Designing a minibinder for a dinitrogenase iron-molybdenum cofactor protein

The target is a dinitrogenase iron-molybdenum cofactor protein from Mycoplasmatota, and the binder is a 93-residue miniprotein. All structures and binding effects here are model predictions, so experiments might show otherwise.

Target sequence: MLVVAIAVKDNLIAQHFGHCDYFKVYEVENNQIKNDYQIKNPPHQKGALPNFLYQNNINVVITGNLGEMAVNNLVNLGIEAIRGVEGQPEEIIKKYLNNTLESSNVICEEHQNHNH

Starting binder: QKKKGGKGSKKLKKKLRKKLKKLKKKAKKVLKKLIKAYKKLGKKANVDQYKSKLDFVKRVKNNLSIDNMINAMANIRFILKRASKMLAEARAQ

Modelled complex:
């Protein structure tokens, strides 16, 4: 089962991962949505959000904007981060499952020796 | 990361690192082939999505804690399974 979380602000994908209102969570099996629910963004703990998602068994998080440090923190927990996405959660999850989700996940195209 | 400093734990971590390296190499190979296939087909959204997955696989460090390595490998295995299916379908077009 794949668990996908979409950061939501004002019924749209949140442009600031840590400032979303909640995560819309989709439990996916055999490329079909089996369950969906919301989990509130935890308050008061700067930098705690990647661990929170890990504890909630999130495999993939989708958001509008996300910094390199947050991407690396999620990756270190085995969570895929998809960023540079726009639209409503219901549309985003359908495009994700169809492998047609547009994203600007490339942040270092011009990067000399991108990292490492 | 259940136990640190024990010889059994250090041996397990070394074994998992070796498995993780092999899994990452295989996943990167399949993802790169799939991205090329989608580029040839003009499927930009598919390219973008699998580039995101390739970026994730590349960023996974080989020196993670045991628990984090296990979680990362599970996600990479899922990516590899899906990407292999999609590659077979893309080549059949």
């Amino acid at each position: 089962m794949l668990v996908v979380a979409i950061a939501v602000k004002d019924n749209l994908i949140a442009q600031h991962f840590g400032h979303c209102d909640y995560f819309k969570v989709y439990e996916v099996e055999n490329n079909q949505i089996k369950n969906d629910y919301q989990i509130k963004n935890p308050p008061h703990q700067k930098g705690a959000l990647p661990n929170f998602l890990y504890q909630n068994n999130i495999n993939v998080v989708i958001t509008g904007n996300l910094g390199e440090m947050a991407v690396n923190n999620l990756v270190n927990l085995g969570i895929e981060a998809i960023r540079g996405v726009e639209g409503q959660p219901e549309e985003i999850i359908k495009k994700y499952l169809n492998n047609t989700l547009e994203s600007s996940n490339v942040i270092c195209e011009e990067h000399q020796n991108h990292n490492h | 990361q259940k136990k640190k400093g024990g010889k059994g734990s250090k041996k397990l971590k070394k074994k998992l690192r070796k498995k993780l390296k092999k899994l990452k190499k295989k996943a990167k190979k399949v993802l790169k082939k799939l991205i090329k296939a989608y580029k040839k087909l003009g499927k930009k959204a598919n390219v973008d999505q699998y580039k995101s997955k390739l970026d994730f696989v590349k960023r996974v460090k080989n020196n993670l804690s045991i628990d984090n390595m296990i979680n990362a490998m599970a996600n990479i295995r899922f990516i590899l399974k899906r990407a292999s299916k999609m590659l077979a379908e893309a080549r059949a077009q």

The binder sits on the target through its second and third helices and the loop between them. Helix 2 runs from the target's Tyr96 to Leu101 stretch, past Glu80, to the helix carrying Glu68 and Val75. Helix 3 passes the target's Leu77, Asn59, Leu2 and Asn31. Each mutant is compared with the parent sequence, meaning the best design so far, and substitutions are always in the binder.

1. Problem: Phe78, in helix 3, rests against the target's Leu2. Characterise the predicted binding outcome of Phe78 to Arg. Solution: Greatly impaired binding. The mutant has no reliable bound structure, so contacts cannot show why.

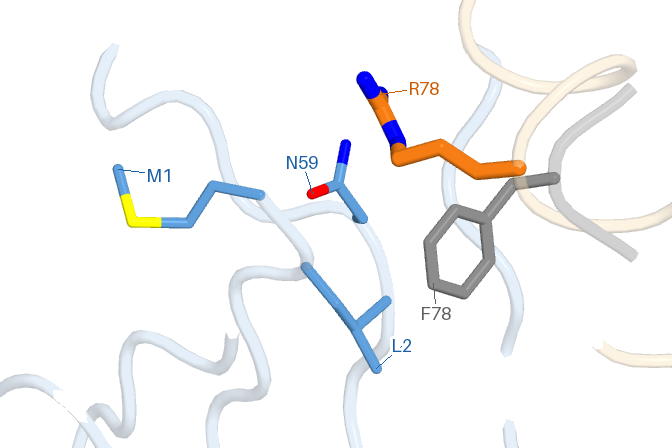
Phe78 to Arg, with the old side chain gray, the new one orange, and the target's Met1, Leu2 and Asn59 blue. The close-ups each come from a single predicted structure, whose polar contacts are dashed; only those that persist from model to model count as bonds in the text.

2. Problem: Asn75, in helix 3, hydrogen bonds to the target's Asn59 and Gly78 backbone. Does Asn75 to Gln weaken or strengthen modelled binding? Solution: It weakens it sharply, and the binder finds no clear placement. The extra methylene may push the amide past its partners.

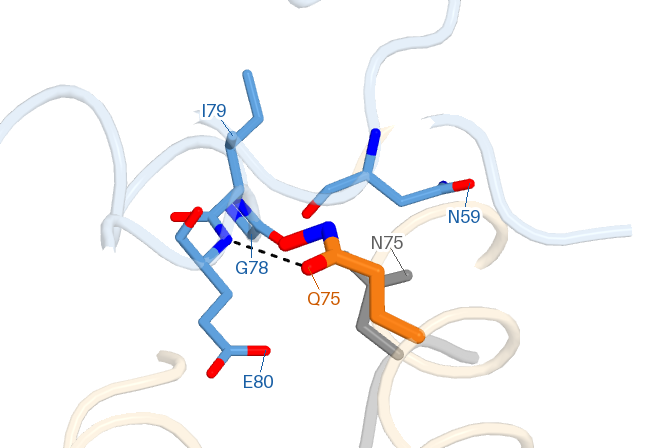
Asn75 to Gln near the target's Asn59, Gly78 and Glu80.

3. Problem: Asn46, in helix 2, hydrogen bonds to the backbone of the target's Asn99. Is Asn46 to Gln expected to be affinity-enhancing or affinity-reducing? Solution: Expected to be enhancing. Gln46 trades the bond for packing against Asn99, and the binder's Arg82 gains packing on the target's Asn31. A longer side chain may lie more comfortably along this loop. Gln46 joins the parent sequence.

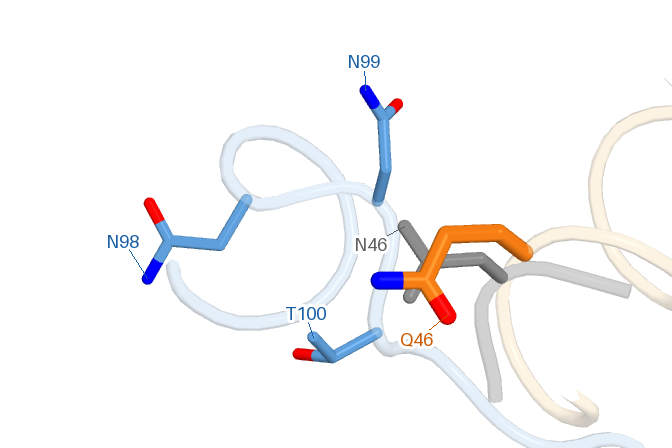
Asn46 to Gln beside the target's Asn98, Asn99 and Thr100.

4. Problem: Gln49, in helix 2, hydrogen bonds to the target's backbone at Tyr96, Thr100 and Leu101, and leans on Tyr96 and Asn99. Is predicted binding gained or reduced with Gln49 to Ser? Solution: Reduced, by a wide margin. No dependable complex forms. Serine is probably too short to keep those bonds, which may matter in this parent sequence.

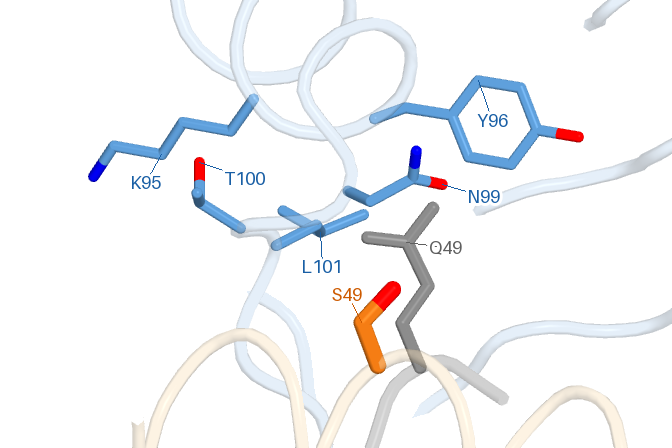
Gln49 to Ser near the target's Tyr96, Asn99, Thr100 and Leu101.

5. Problem: Phe56, in helix 2, covers the target's Val75, Gly78, Ile79 and Glu80. Relative to the parent sequence, would Phe56 to Glu be expected to raise or lower binding? Solution: Lower it greatly, most likely. The binder's position becomes uncertain, plausibly because a carboxylate suits neither this largely nonpolar patch nor the like charge of Glu80.

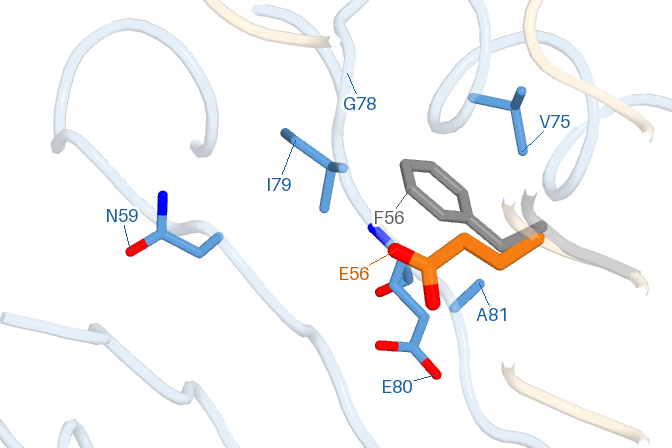
Phe56 to Glu, overlaid on the earlier design's pose, by the target's Val75, Ile79 and Glu80.

6. Problem: Gln46 lies against the target's Asn99, which Met86 in helix 3 only grazes. Are Gln46 to Ala and Met86 to Lys together tolerated without loss of predicted affinity? Solution: No, much affinity is lost, and no trustworthy structure remains. Reduced packing or the added charge could be responsible, but the pair cannot be separated.

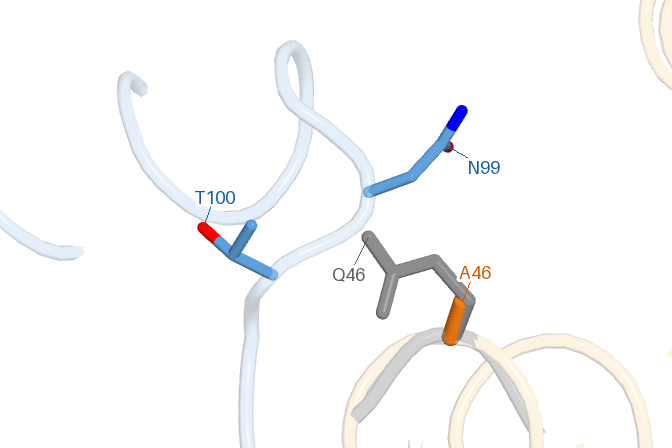
Gln46 to Ala, overlaid on the earlier design's pose, beside the target's Asn99 and Thr100.

7. Problem: In the parent sequence containing Gln46, Phe78 contacts the target's Met1 and Leu2. Characterise the predicted binding outcome of Phe78 to Arg here. Solution: Improved binding. Arg78 keeps the Leu2 contact, presumably through its aliphatic stem, while the binder's Arg82 loses its packing on the target's Asn31. Only position 46 distinguishes this mutant from the first, and the contacts do not explain the reversal. Arg78 is carried forward.

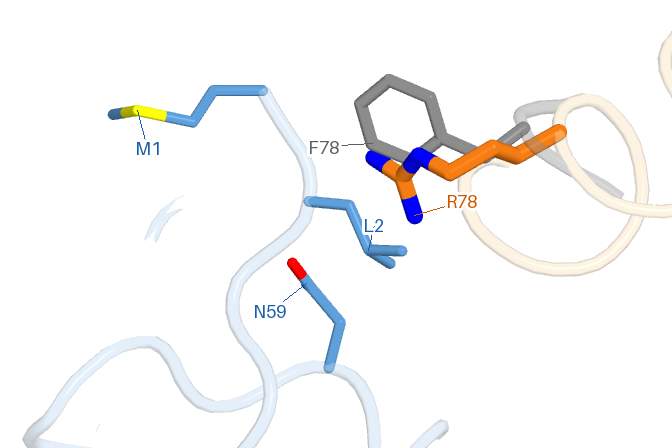
Phe78 to Arg near the target's Met1, Leu2 and Asn59.

8. Problem: Asp48, in helix 2, brushes the target's Glu102 and Ser103. Gln49 retains its earlier contacts and also hydrogen bonds to the target's Asn99. Do Asp48 to Ser and Gln49 to Ser together weaken or strengthen modelled binding? Solution: They strengthen it. Ser48 packs against Glu102, Ser49 nestles against Asn99 and bonds to its backbone, and the binder's Gln46 shifts from Asn99 to the target's Thr100. Removing an acid near Glu102 may help, but neither substitution can take the credit, and the parent sequence has changed since mutant 4. Both serines are kept.

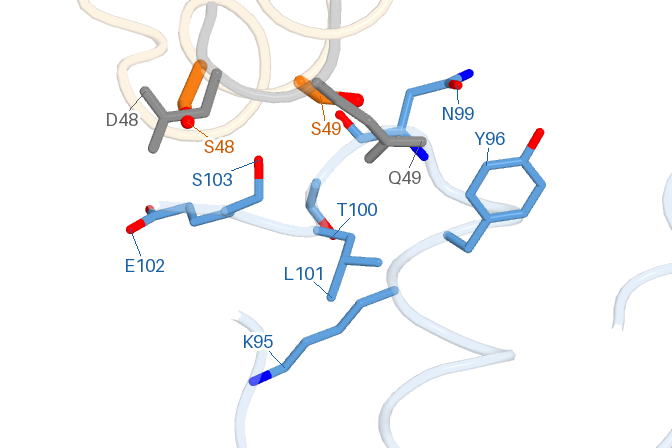
Asp48 to Ser and Gln49 to Ser along the target's Asn99 to Ser103 loop.

9. Problem: Lys51, in helix 2, makes no lasting contact with the target. Is Lys51 to Arg expected to be affinity-enhancing or affinity-reducing? Solution: Expected to be neither. Arg51 also finds no steady partner and preserves the charge, so little change is unsurprising. Lys51 stays.

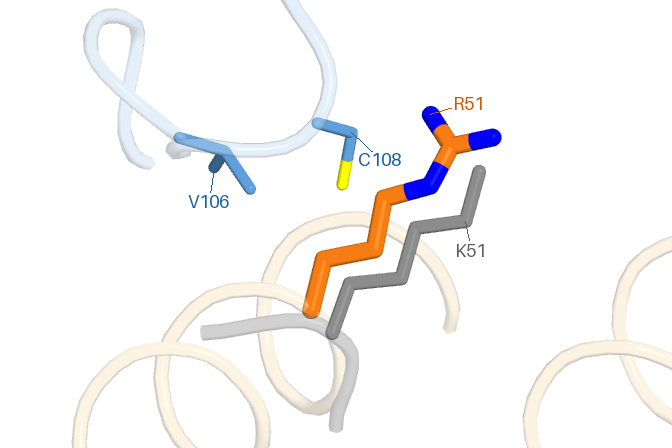
Lys51 to Arg, with the target's Val106 and Cys108.

10. Problem: Phe56 still covers the target's Val75 and Gly78 to Glu80. Is predicted binding gained or reduced with Phe56 to Met? Solution: Heavily reduced. Met56 reaches the target's Val75, Glu80 and Ala81 but leaves Gly78 and Ile79. The binder's Ala45 and Gln46 lose the target's Thr100, and Ser49 its packing on Asn99, although Tyr38 and Gln46 now bond to Asn99. Together with mutant 5, this suggests the patch needs a broad, flat ring as well as hydrophobicity.

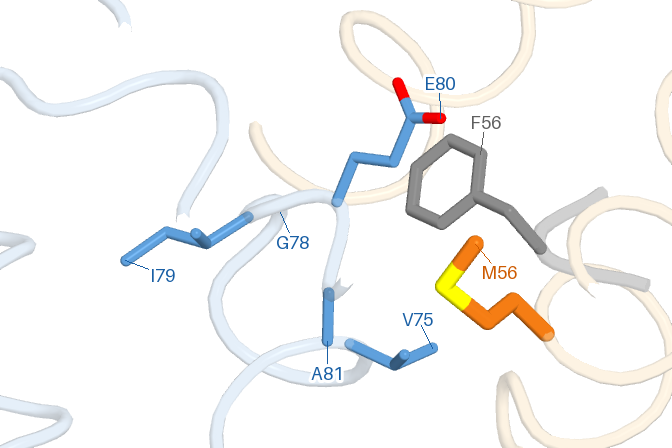
Phe56 to Met against the target's Val75, Gly78, Ile79, Glu80 and Ala81.

11. Problem: Lys4, in a loop near the binder's N-terminus, has no stable target contact. Would Lys4 to Leu be expected to raise or lower binding? Solution: Neither; it would likely leave binding about the same. Leu4 also stays clear of the target, which probably explains this, though the binder's Lys61 picks up packing on the target's Asn76. The parent sequence stands.

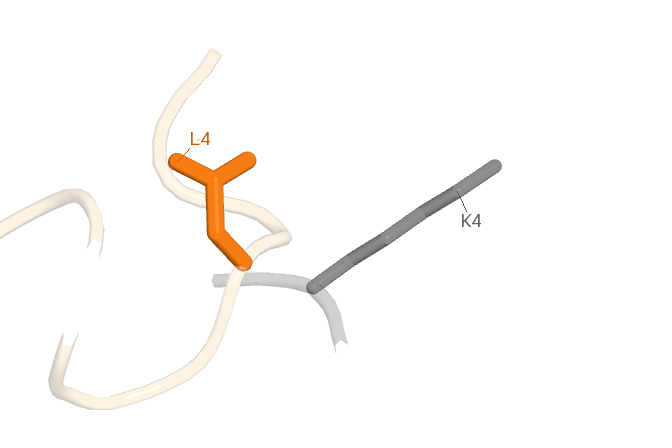
Lys4 to Leu, with no target residue close enough to draw.

12. Problem: Arg82, in helix 3, hydrogen bonds to the target's Asn31 and Leu97 backbone. Is Arg82 to Phe tolerated without loss of predicted affinity? Solution: No, the loss is large, and the binder no longer docks convincingly. A phenyl ring cannot donate those hydrogen bonds, which is the likely cause.

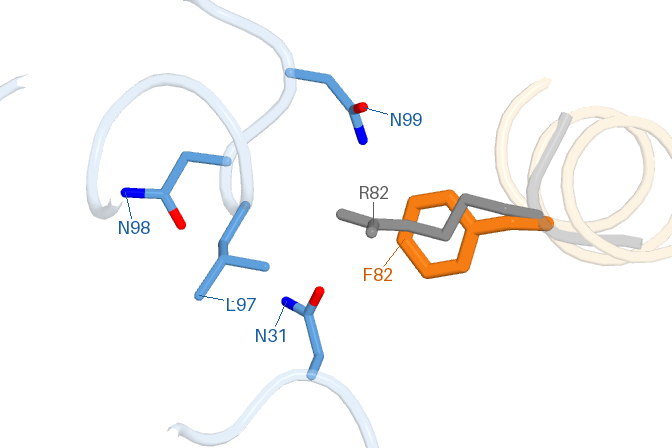
Arg82 to Phe, overlaid on the earlier design's pose, near the target's Asn31 and Leu97.

13. Problem: Ser52, in helix 2, just skims the target's Ile82 and Ser103. Characterise the predicted binding outcome of Ser52 to Arg. Solution: Severely impaired binding, with no well-defined complex. Arginine may be too bulky for the gap, and it could bring positive charge near the target's Arg83.

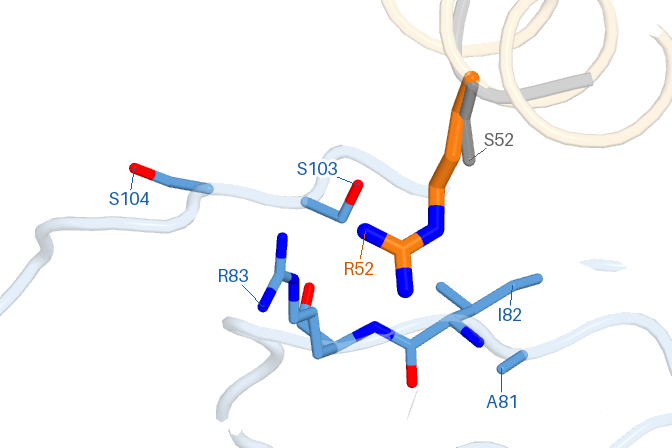
Ser52 to Arg, overlaid on the earlier design's pose, by the target's Ile82, Arg83 and Ser103.

14. Problem: Arg78 now rests on the target's Leu2, forms a salt bridge with Glu80 and hydrogen bonds to Tyr96. Does Arg78 to Gln weaken or strengthen modelled binding? Solution: It weakens it greatly, leaving the binder's placement unresolved. Shorter and neutral, glutamine probably offers neither arginine's salt bridge nor the nonpolar surface of the original phenylalanine.

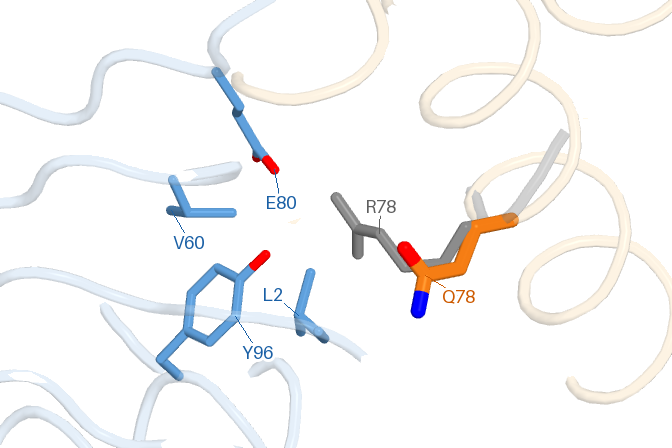
Arg78 to Gln, overlaid on the earlier design's pose, among the target's Leu2, Glu80 and Tyr96.

15. Problem: In helix 3, Asp67 lightly touches the target's Tyr54, and Asn75 bonds to the target's backbone at Asn59 and Gly78. Are Asp67 to Glu and Asn75 to Phe together expected to be affinity-enhancing or affinity-reducing? Solution: Expected to be strongly reducing. Glu67 bonds to Tyr54, Phe75 packs against the target's Leu2, Val60 and Glu80, and the binder's Ser49 gains contact with the target's Thr100. However, Asn75's backbone bonds vanish, as does the one from the binder's Asn71 to the target's Leu77. Mutant 2 makes position 75 the likelier culprit, though this pair cannot prove it.

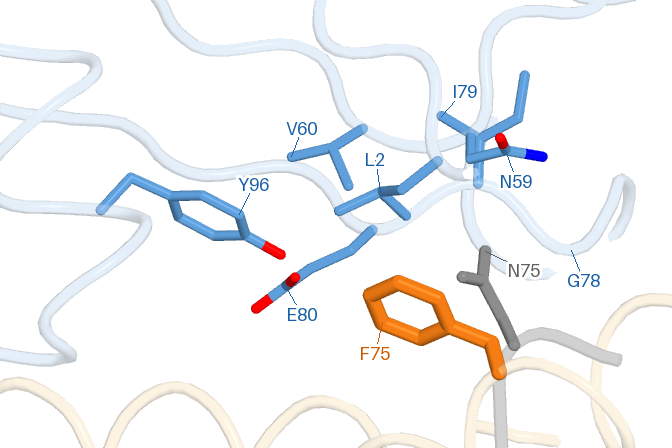
Asn75 to Phe among the target's Leu2, Asn59, Val60, Gly78 and Glu80.

16. Problem: Tyr50, in helix 2, lies against and hydrogen bonds to the target's Asn99, while Arg82 bonds to the target's Asn31 and Leu97. Is predicted binding gained or reduced with Tyr50 to Glu plus Arg82 to Tyr? Solution: Reduced. Glu50 keeps the bond but not the packing, Tyr82 trades arginine's bonds for packing on Asn99, and the binder's Lys53 loses its salt bridge to the target's Glu80. The result agrees with mutant 12, but either substitution may contribute.

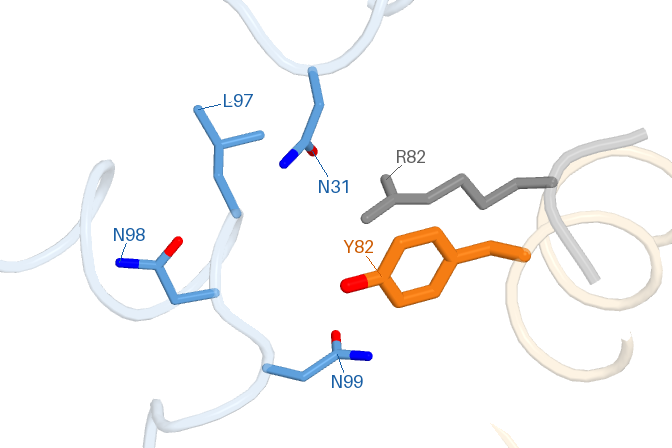
Arg82 to Tyr near the target's Asn31, Leu97 and Asn99.

The best design overall is mutant 8, carrying Asn46 to Gln, Asp48 to Ser, Gln49 to Ser and Phe78 to Arg. It is predicted to bind far better than the start, with a confidently modelled interface.

Final binder: QKKKGGKGSKKLKKKLRKKLKKLKKKAKKVLKKLIKAYKKLGKKAQVSSYKSKLDFVKRVKNNLSIDNMINAMANIRRILKRASKMLAEARAQ

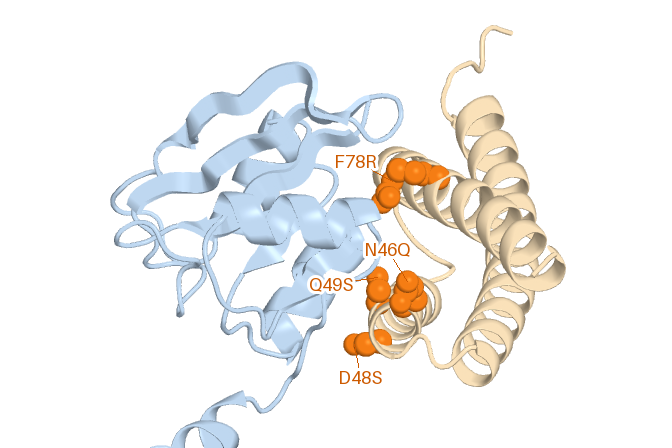
The final complex, with the target pale blue, the binder pale orange and side chains that differ from the start as orange spheres.

The predictions favor a binder with an aromatic ring at position 56 over the target's Val75 and Ile79, a short amide at 75 to bond the target's backbone, and arginine at 82 to reach the target's Asn31 and Leu97. The binder's Lys53 and Arg78 pair with the target's Glu80, and its Arg59 with the target's Glu68, although Lys53 and Arg59 are never varied. Along the target's Asn99 to Glu102 loop, neutral polar side chains are preferred: the binder's Gln46, Ser48, Ser49 and Tyr50. Arg78 and Ser49 depend on context, since each fares badly in an earlier parent sequence.

The predictions argue against an acid or a flexible chain at binder position 56, a larger side chain at 75, a bulky cation at 52, glutamine at 78 and aromatic replacements at 82. The substitutions tried at 4 and 51, which lack steady target contacts, make little difference.